Target, the endoribonuclease MazF from Macrococcus: MVEQGTIIKLDLNPTKGKEQAGYRPALVISNKDFNEFTNLVILCPISTTSNSFPLHINLEDNLFTKGKVLCQHPKTIDLNTREYKTIEKVSDEFLNKICTIVSACILPINQ

Starting antibody Fv: VH: QVQLQQSGPELVRPGVSVKISCKGSGYTSTSDLLHWVKQSHAESLEWIGVIFLDDGETNYNQKFKDKATMTVDISSSTAYLELARLTSEDSAIYYCARDDDDTLAAAYWGQGTLVTVSS VL: DIVMTQTPKFLLVSAGDKVTITCKASQSIDSRLTWYQQKPGQSPKLLIYYASDRYAGVPDRFTGSGYGTDFTFTISTVQAEDLAVYFCQQNYRIPLTFGGGTKVEIK

Predicted starting complex, target first:
Amino acid sequence: MVEQGTIIKLDLNPTKGKEQAGYRPALVISNKDFNEFTNLVILCPISTTSNSFPLHINLEDNLFTKGKVLCQHPKTIDLNTREYKTIEKVSDEFLNKICTIVSACILPINQ
Amino acid sequence: QVQLQQSGPELVRPGVSVKISCKGSGYTSTSDLLHWVKQSHAESLEWIGVIFLDDGETNYNQKFKDKATMTVDISSSTAYLELARLTSEDSAIYYCARDDDDTLAAAYWGQGTLVTVSS
Amino acid sequence: DIVMTQTPKFLLVSAGDKVTITCKASQSIDSRLTWYQQKPGQSPKLLIYYASDRYAGVPDRFTGSGYGTDFTFTISTVQAEDLAVYFCQQNYRIPLTFGGGTKVEIK
């Protein structure tokens, strides 16, 4: 079972016919209880795009993986039906930051 | 069952380069990460860097950036470490090591390649 | 770079003794600490990952603990075949770094 905070490589957007899209990195943000209960994971893609956008959060320095976590793009994936490879885990602090940002996108706004 | 087979010992003069190979077999649950590690003495291990066996992307320890070049032949899953402009300080055992998917730690190690640089 | 300070550098013990090795990181590494055993003439062997989890096939006498900066590795009842150099390694940030090793000898 892939743990929360793991960066994995998988094909999130399979291309049709033209080229071999490599596996892309993504950060697993769903917790152990969700993952076990549903047999799914929730993950955010990681991209090397240069766009500055408030919900594109730079990965920690000195990881194997480079890029930004796309916090506006959480996806629910059944990893039992996908080929994937594990890379590394982010720090607990960074994981908390990402989970806070994603949660803030969906929690009701209080005035 | 997972085995990493490295090329044999190298005895060379200062100033030349060497290229070490590492080929794996028996993989069932390994990640694509392959590390290179230098052992100068029995109590001195240094991480040189990592290469991804699927696409050849690399991360180097800055200490070795100008000394070491990691490459991979993706079709054969054979990794290479090239050491440039050798000096006596480069004499060491060089290991390849590969992460296990479940542990995210190097679980599979080659037998080591002894490089000896002599005048 | 994260400096891993491993102590002691050398232990001479009798079979049946308890061995304790410590590793201190220069900054928090969460639980991203690995313990290796290297017997004479052999490659390093993975014993403990995530600070406390035993790798498959590793005997119960080997244990690890810690979080943050202070980590401990223990051999509860050392055996003659445990003669080796033991290394900690952080796998939290590049460059990955090793402790200076602990040589364990059996009387």

The site comprised strand residues K9 and K85 to K89, a loop from E60 to F64, and nearby S91 and D92. Antibody residues carry H: (heavy) or L: (light) and are numbered sequentially along each chain; target residues have no prefix. All structures and binding outcomes were predicted, with no measurements behind them.

## Mutant 1

H:F52D replaced a ring lying against F64 and I87, and H:D101E a hydrogen-bond partner of T86. L:I94L altered a contact with N62 and F64, and H:D102K a residue without steady contact. Predicted affinity was neither gained nor lost, so the starting design remained the baseline. H:D52 formed a salt bridge with K9 while H:D54 lost its own, perhaps an even trade.

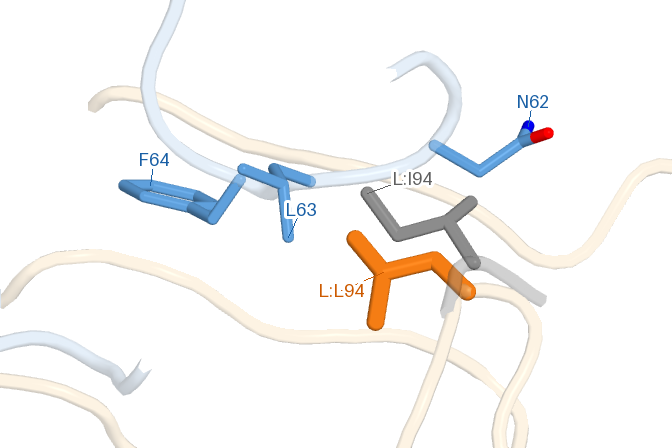
L:I94L beside N62, L63 and F64, with the old side chain gray, the new orange and the target blue. Only one of the repeated predictions is pictured each time, with dashes for its possible hydrogen bonds; only those that persist from model to model count as bonds in the text.

## Mutant 2

H:T30I and H:F52N changed residues touching K85 and F64/I87; L:R93P and L:I94T changed the pair gripping E60, N62 and F64. The baseline was predicted to be much the better binder. No reliable pose emerged, though losing an aromatic ring and a salt bridge together was plausibly costly.

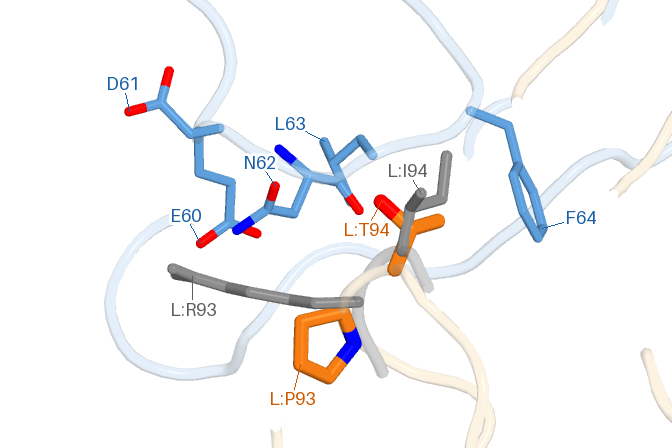
L:I94T and L:R93P beside target residues E60 to F64.

## Mutant 3

H:D54H removed a charge paired with K9, L:D30Y altered a contact with D92, and H:N59Y and L:L96Y put rings at F64 contacts. The mutant was expected to associate less readily than the baseline. The pose shifted, H:Y30's light-chain counterpart aside, and H:D55 also lost its K9 salt bridge, while L:Y30 found no steady partner. The new rings packed on F64 but apparently could not compensate.

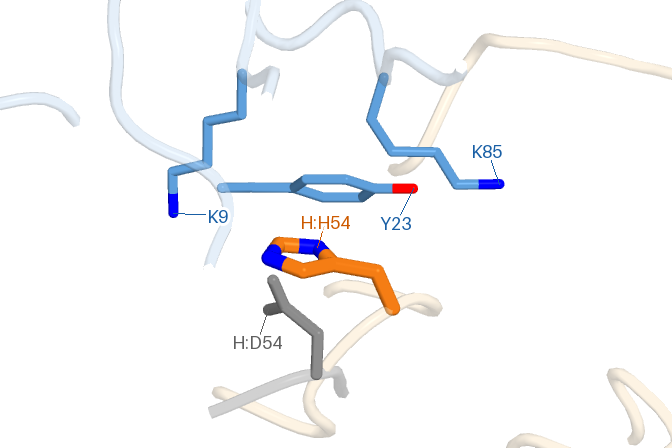
H:D54H near K9, Y23 and K85.

## Mutant 4

H:F52N and L:L96W changed F64 contacts, H:D101N a partner of T86, and L:R93G the arginine paired with E60. The modelled hold on the target loosened greatly. In a shifted pose, H:N101 kept its hydrogen bonds, but positions H:52 and L:96 left F64 and glycine could not reach E60. Weaker anchoring of that loop was the likely cost.

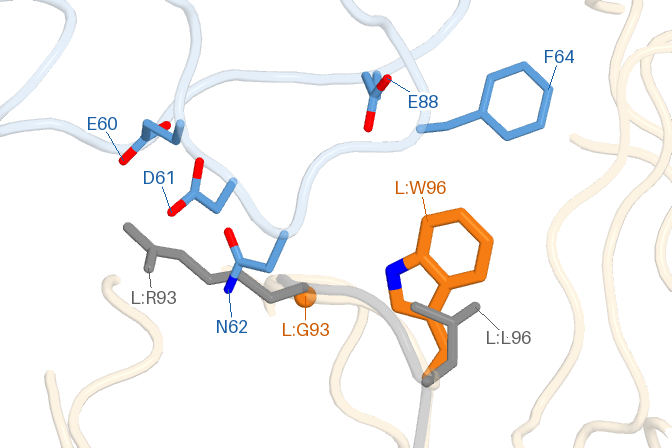
L:R93G and L:L96W near E60, N62 and F64.

## Mutant 5

H:D54E lengthened a partner of K9, H:N59H and L:L96V changed F64 contacts, and L:D30Y replaced the residue against D92. Predicted binding fell sharply. The pose was too uncertain to explain why.

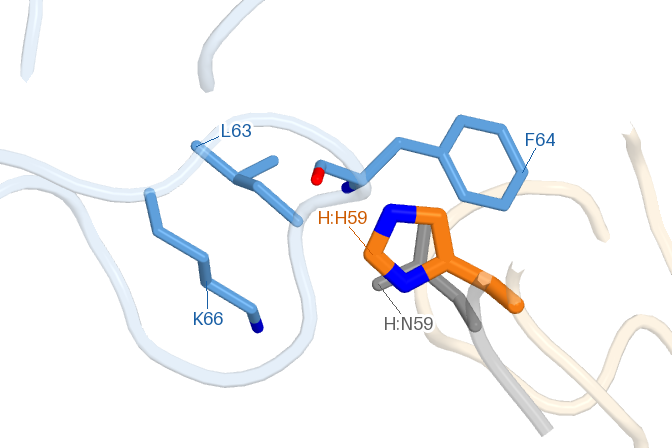
H:N59H near L63, F64 and K66.

## Mutant 6

H:F52P and H:N59K altered F64 contacts, H:D55T removed an acid paired with K9, and L:D30N neutralized the residue beside D92. Much predicted affinity was lost. No dependable pose resulted, although replacing an acid and adding a lysine may have ill suited this lysine-bearing surface.

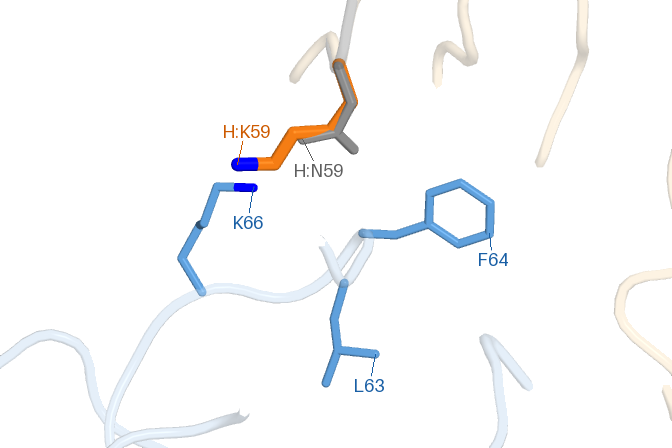
H:N59K near L63, F64 and K66, overlaid on the baseline pose.

## Mutant 7

L:R32K and L:Y50F changed a firm and a glancing contact with K89, while L:R93P and L:L96Q changed partners of E60 and F64. The baseline remained the better predicted binder. L:K32 bonded to the V90 backbone and L:Y92 reached E60, probably too little to offset the lost salt bridge and weaker F64 packing.

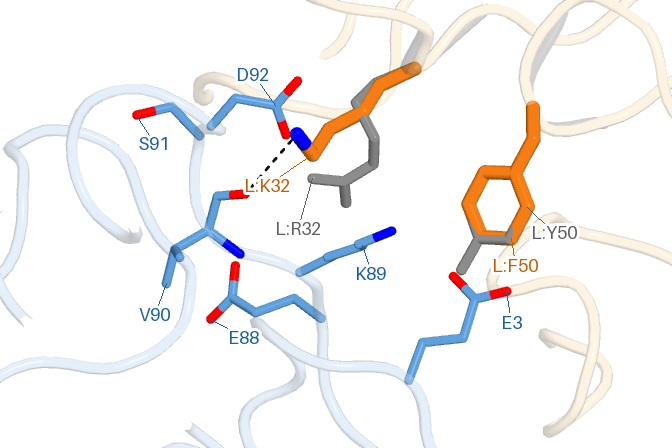
L:R32K and L:Y50F near E3, K89 and V90.

## Mutant 8

H:D32Q changed a residue brushing K85, H:L104H one against T86 and E88, L:R32E one against K89, and L:I94N one against N62 and F64. The mutant was predicted to associate far less readily and had no trustworthy pose. Making both leucine and isoleucine polar may have sacrificed useful packing.

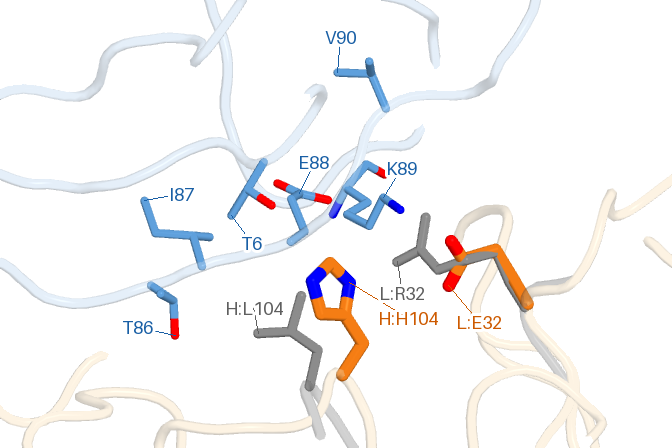
H:L104H and L:R32E near T86, E88 and K89, overlaid on the baseline pose.

## Mutant 9

H:T30N and H:D32P changed residues bonding to and grazing K85, respectively. H:D101E altered a partner of T86, and H:D99N a residue without steady contact. The predicted hold tightened, and this mutant became the baseline.

H:N30 bonded to the backbones of Y84 and T86, H:S31 to that of T86, and H:P32 packed on K85 and I87. H:E101 and H:N99 made only faint contact. Proline restricts backbone motion and may have helped align the first heavy-chain loop with the target strand, though no mutation was tested alone.

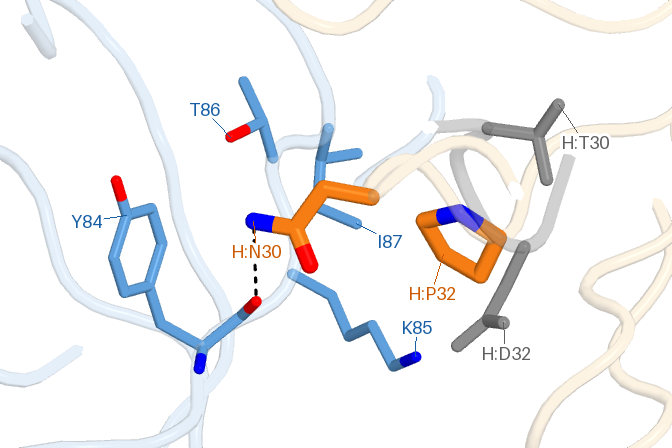
H:D32P and H:T30N beside target residues Y84 to I87.

## Mutant 10

H:S31N changed a partner of the T86 backbone, H:F52D the ring against F64 and I87, L:Y92F a contact with S91, and L:I94L one with N62 to F64. Predicted binding went up, and all four were carried forward.

H:N31 bonded to the backbones of both T86 and I87. H:D52 paired with K9, H:D54 switched to K85, and H:E57 met F64, while the light-chain contacts persisted. Unlike in mutant 1, H:D54 found another lysine, which may have contributed alongside the added backbone bonding.

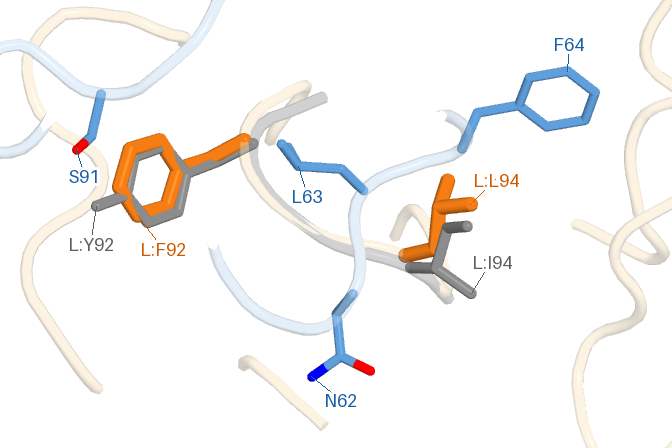
L:I94L and L:Y92F near N62, L63, F64 and S91.

## Mutant 11

H:N31S shortened the partner of T86 and I87, H:D54Q neutralized the partner of K85, H:E57Y changed an F64 contact, and L:Y50R a residue skimming E3 and K89. Predicted affinity was lost. Tyrosine still met F64, but serine bonded only to T86, and glutamine merely packed on Y23 and K85. The missing polar contacts probably mattered.

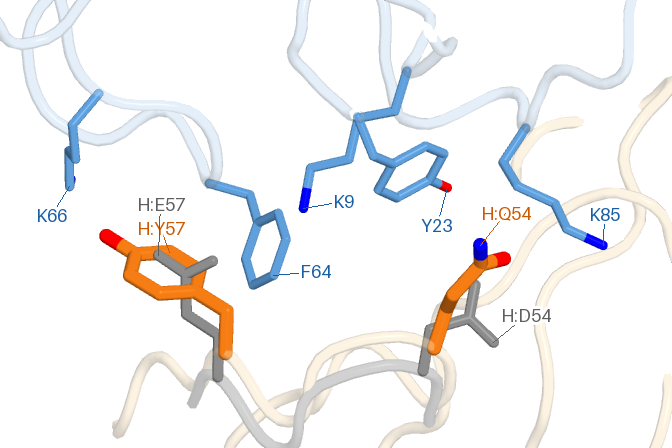
H:D54Q and H:E57Y near Y23, F64 and K85.

## Mutant 12

H:N31R, H:D55N, H:L104S and L:R32Y replaced partners of T86/I87, K9, E88 and K89, respectively. The baseline was by far the better predicted binder. H:R31 bonded to T86 but not I87, and the other three contacts faded or vanished, suggesting cumulative damage.

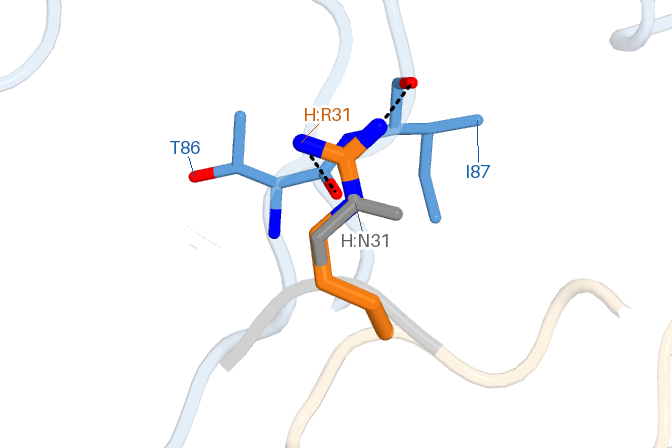
H:N31R beside T86 and I87.

## Mutant 13

H:N30D and H:N31H changed the asparagines along Y84 to I87, while H:L33S and L:L94I changed F64 contacts. The mutant was expected to associate much less readily. Histidine preserved the backbone bonds, but H:D30 scarcely reached K85, H:S33 left F64 and L:I94 missed L63. Both the strand and the loop thus seemed less well held.

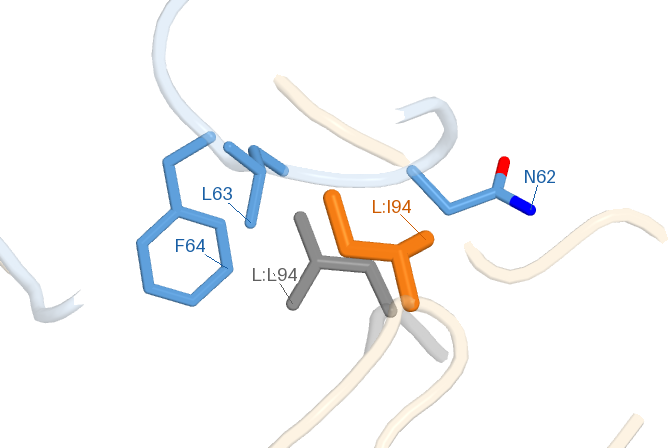
L:L94I beside N62, L63 and F64.

## Mutant 14

H:N30T, H:N31S and H:P32D restored the starting residues along Y84 to I87, and L:L94I did so against N62 to F64. The modelled hold loosened greatly. H:D32 gained a salt bridge with K85, but H:T30 disengaged and H:S31 bonded only to T86. An extra charge pair apparently could not replace close strand contact.

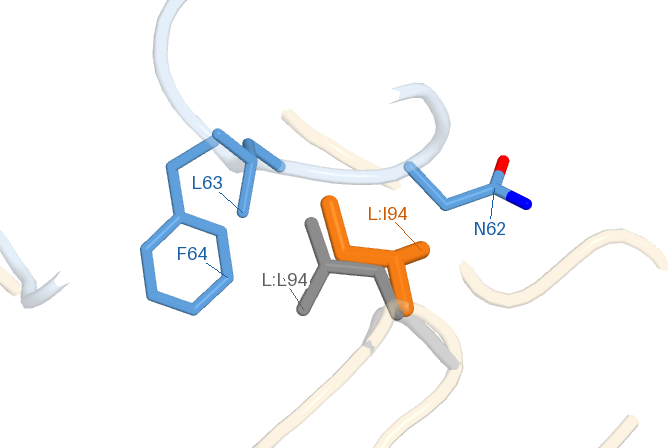
L:L94I next to target residues N62 to F64.

## Mutant 15

H:N31T changed the partner of T86 and I87, H:D52W that of K9 and F64, H:N59W an F64 contact, and L:R93K the partner of E60 to N62. Predicted binding dropped steeply. H:W52 packed broadly, but H:W59 left F64, threonine made no backbone bonds, and both mutated salt bridges disappeared. Added bulk seemed a poor substitute for polar pairing.

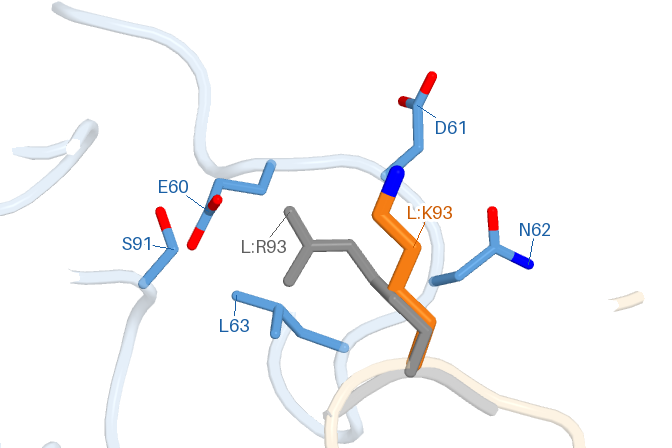
L:R93K near E60, D61 and N62.

## Mutant 16

H:N30R replaced a residue touching Y84, K85 and T86. H:T28I, H:D102K and L:L96H changed positions that had no steady contact in the baseline. Predicted affinity was gained, making this the new baseline. H:R30 kept the main-chain bond with T86 and packed on Y84 and K85, possibly favored by its long side chain. The other three still made no steady contact, so the contacts explained the gain only in part.

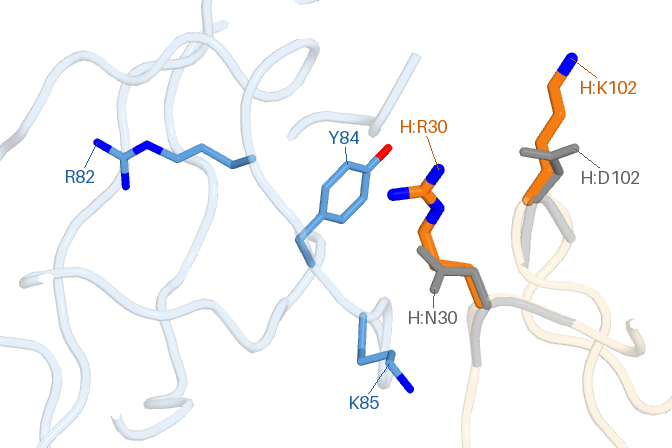
H:N30R and H:D102K near R82, Y84 and K85.

## What the predictions favor

Mutant 16, which accumulated the changes of mutants 9 and 10, was the best design. It had a confidently modelled interface and was predicted to bind far better than the start.

Final sequence: VH: QVQLQQSGPELVRPGVSVKISCKGSGYISRNPLLHWVKQSHAESLEWIGVIDLDDGETNYNQKFKDKATMTVDISSSTAYLELARLTSEDSAIYYCARNDEKTLAAAYWGQGTLVTVSS VL: DIVMTQTPKFLLVSAGDKVTITCKASQSIDSRLTWYQQKPGQSPKLLIYYASDRYAGVPDRFTGSGYGTDFTFTISTVQAEDLAVYFCQQNFRLPHTFGGGTKVEIK

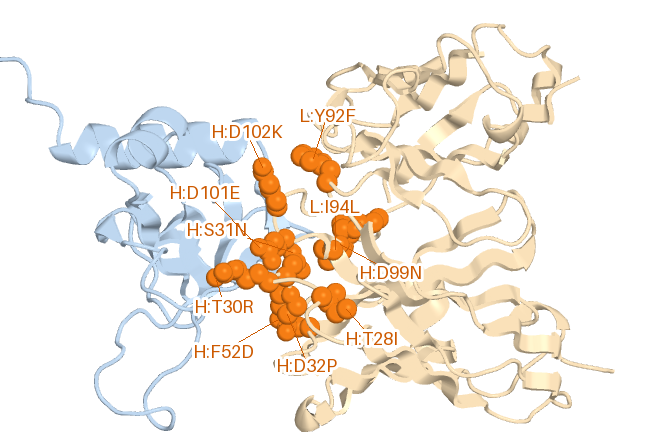
The final complex, with the target pale blue, the binder pale orange and side chains differing from the start as orange spheres.

Because mutations came in groups, individual preferences remained inferences. Along Y84 to I87, the predictions favored main-chain pairing at H:30, with arginine or asparagine there, a backbone-bonding asparagine at H:31 and proline at H:32. They favored acids at H:52, H:54 and H:55 facing K9 and K85.

Around F64, they favored nonpolar packing from H:L33, H:V50 and L:L94, the last also bonding to the N62 backbone. L:R93 paired with E60, and even lysine did not reproduce that bridge. H:L104 against E88, L:R32 against K89, L:F92 against S91, and L:D30 and L:Y67 against D92 completed the interface.

The changes to avoid were those found in mutants with weaker predicted binding: neutralizing H:D54 or H:D55, replacing L:R93, making H:33, H:104 or L:94 polar, and reverting H:30 to H:32 once they lay along the strand.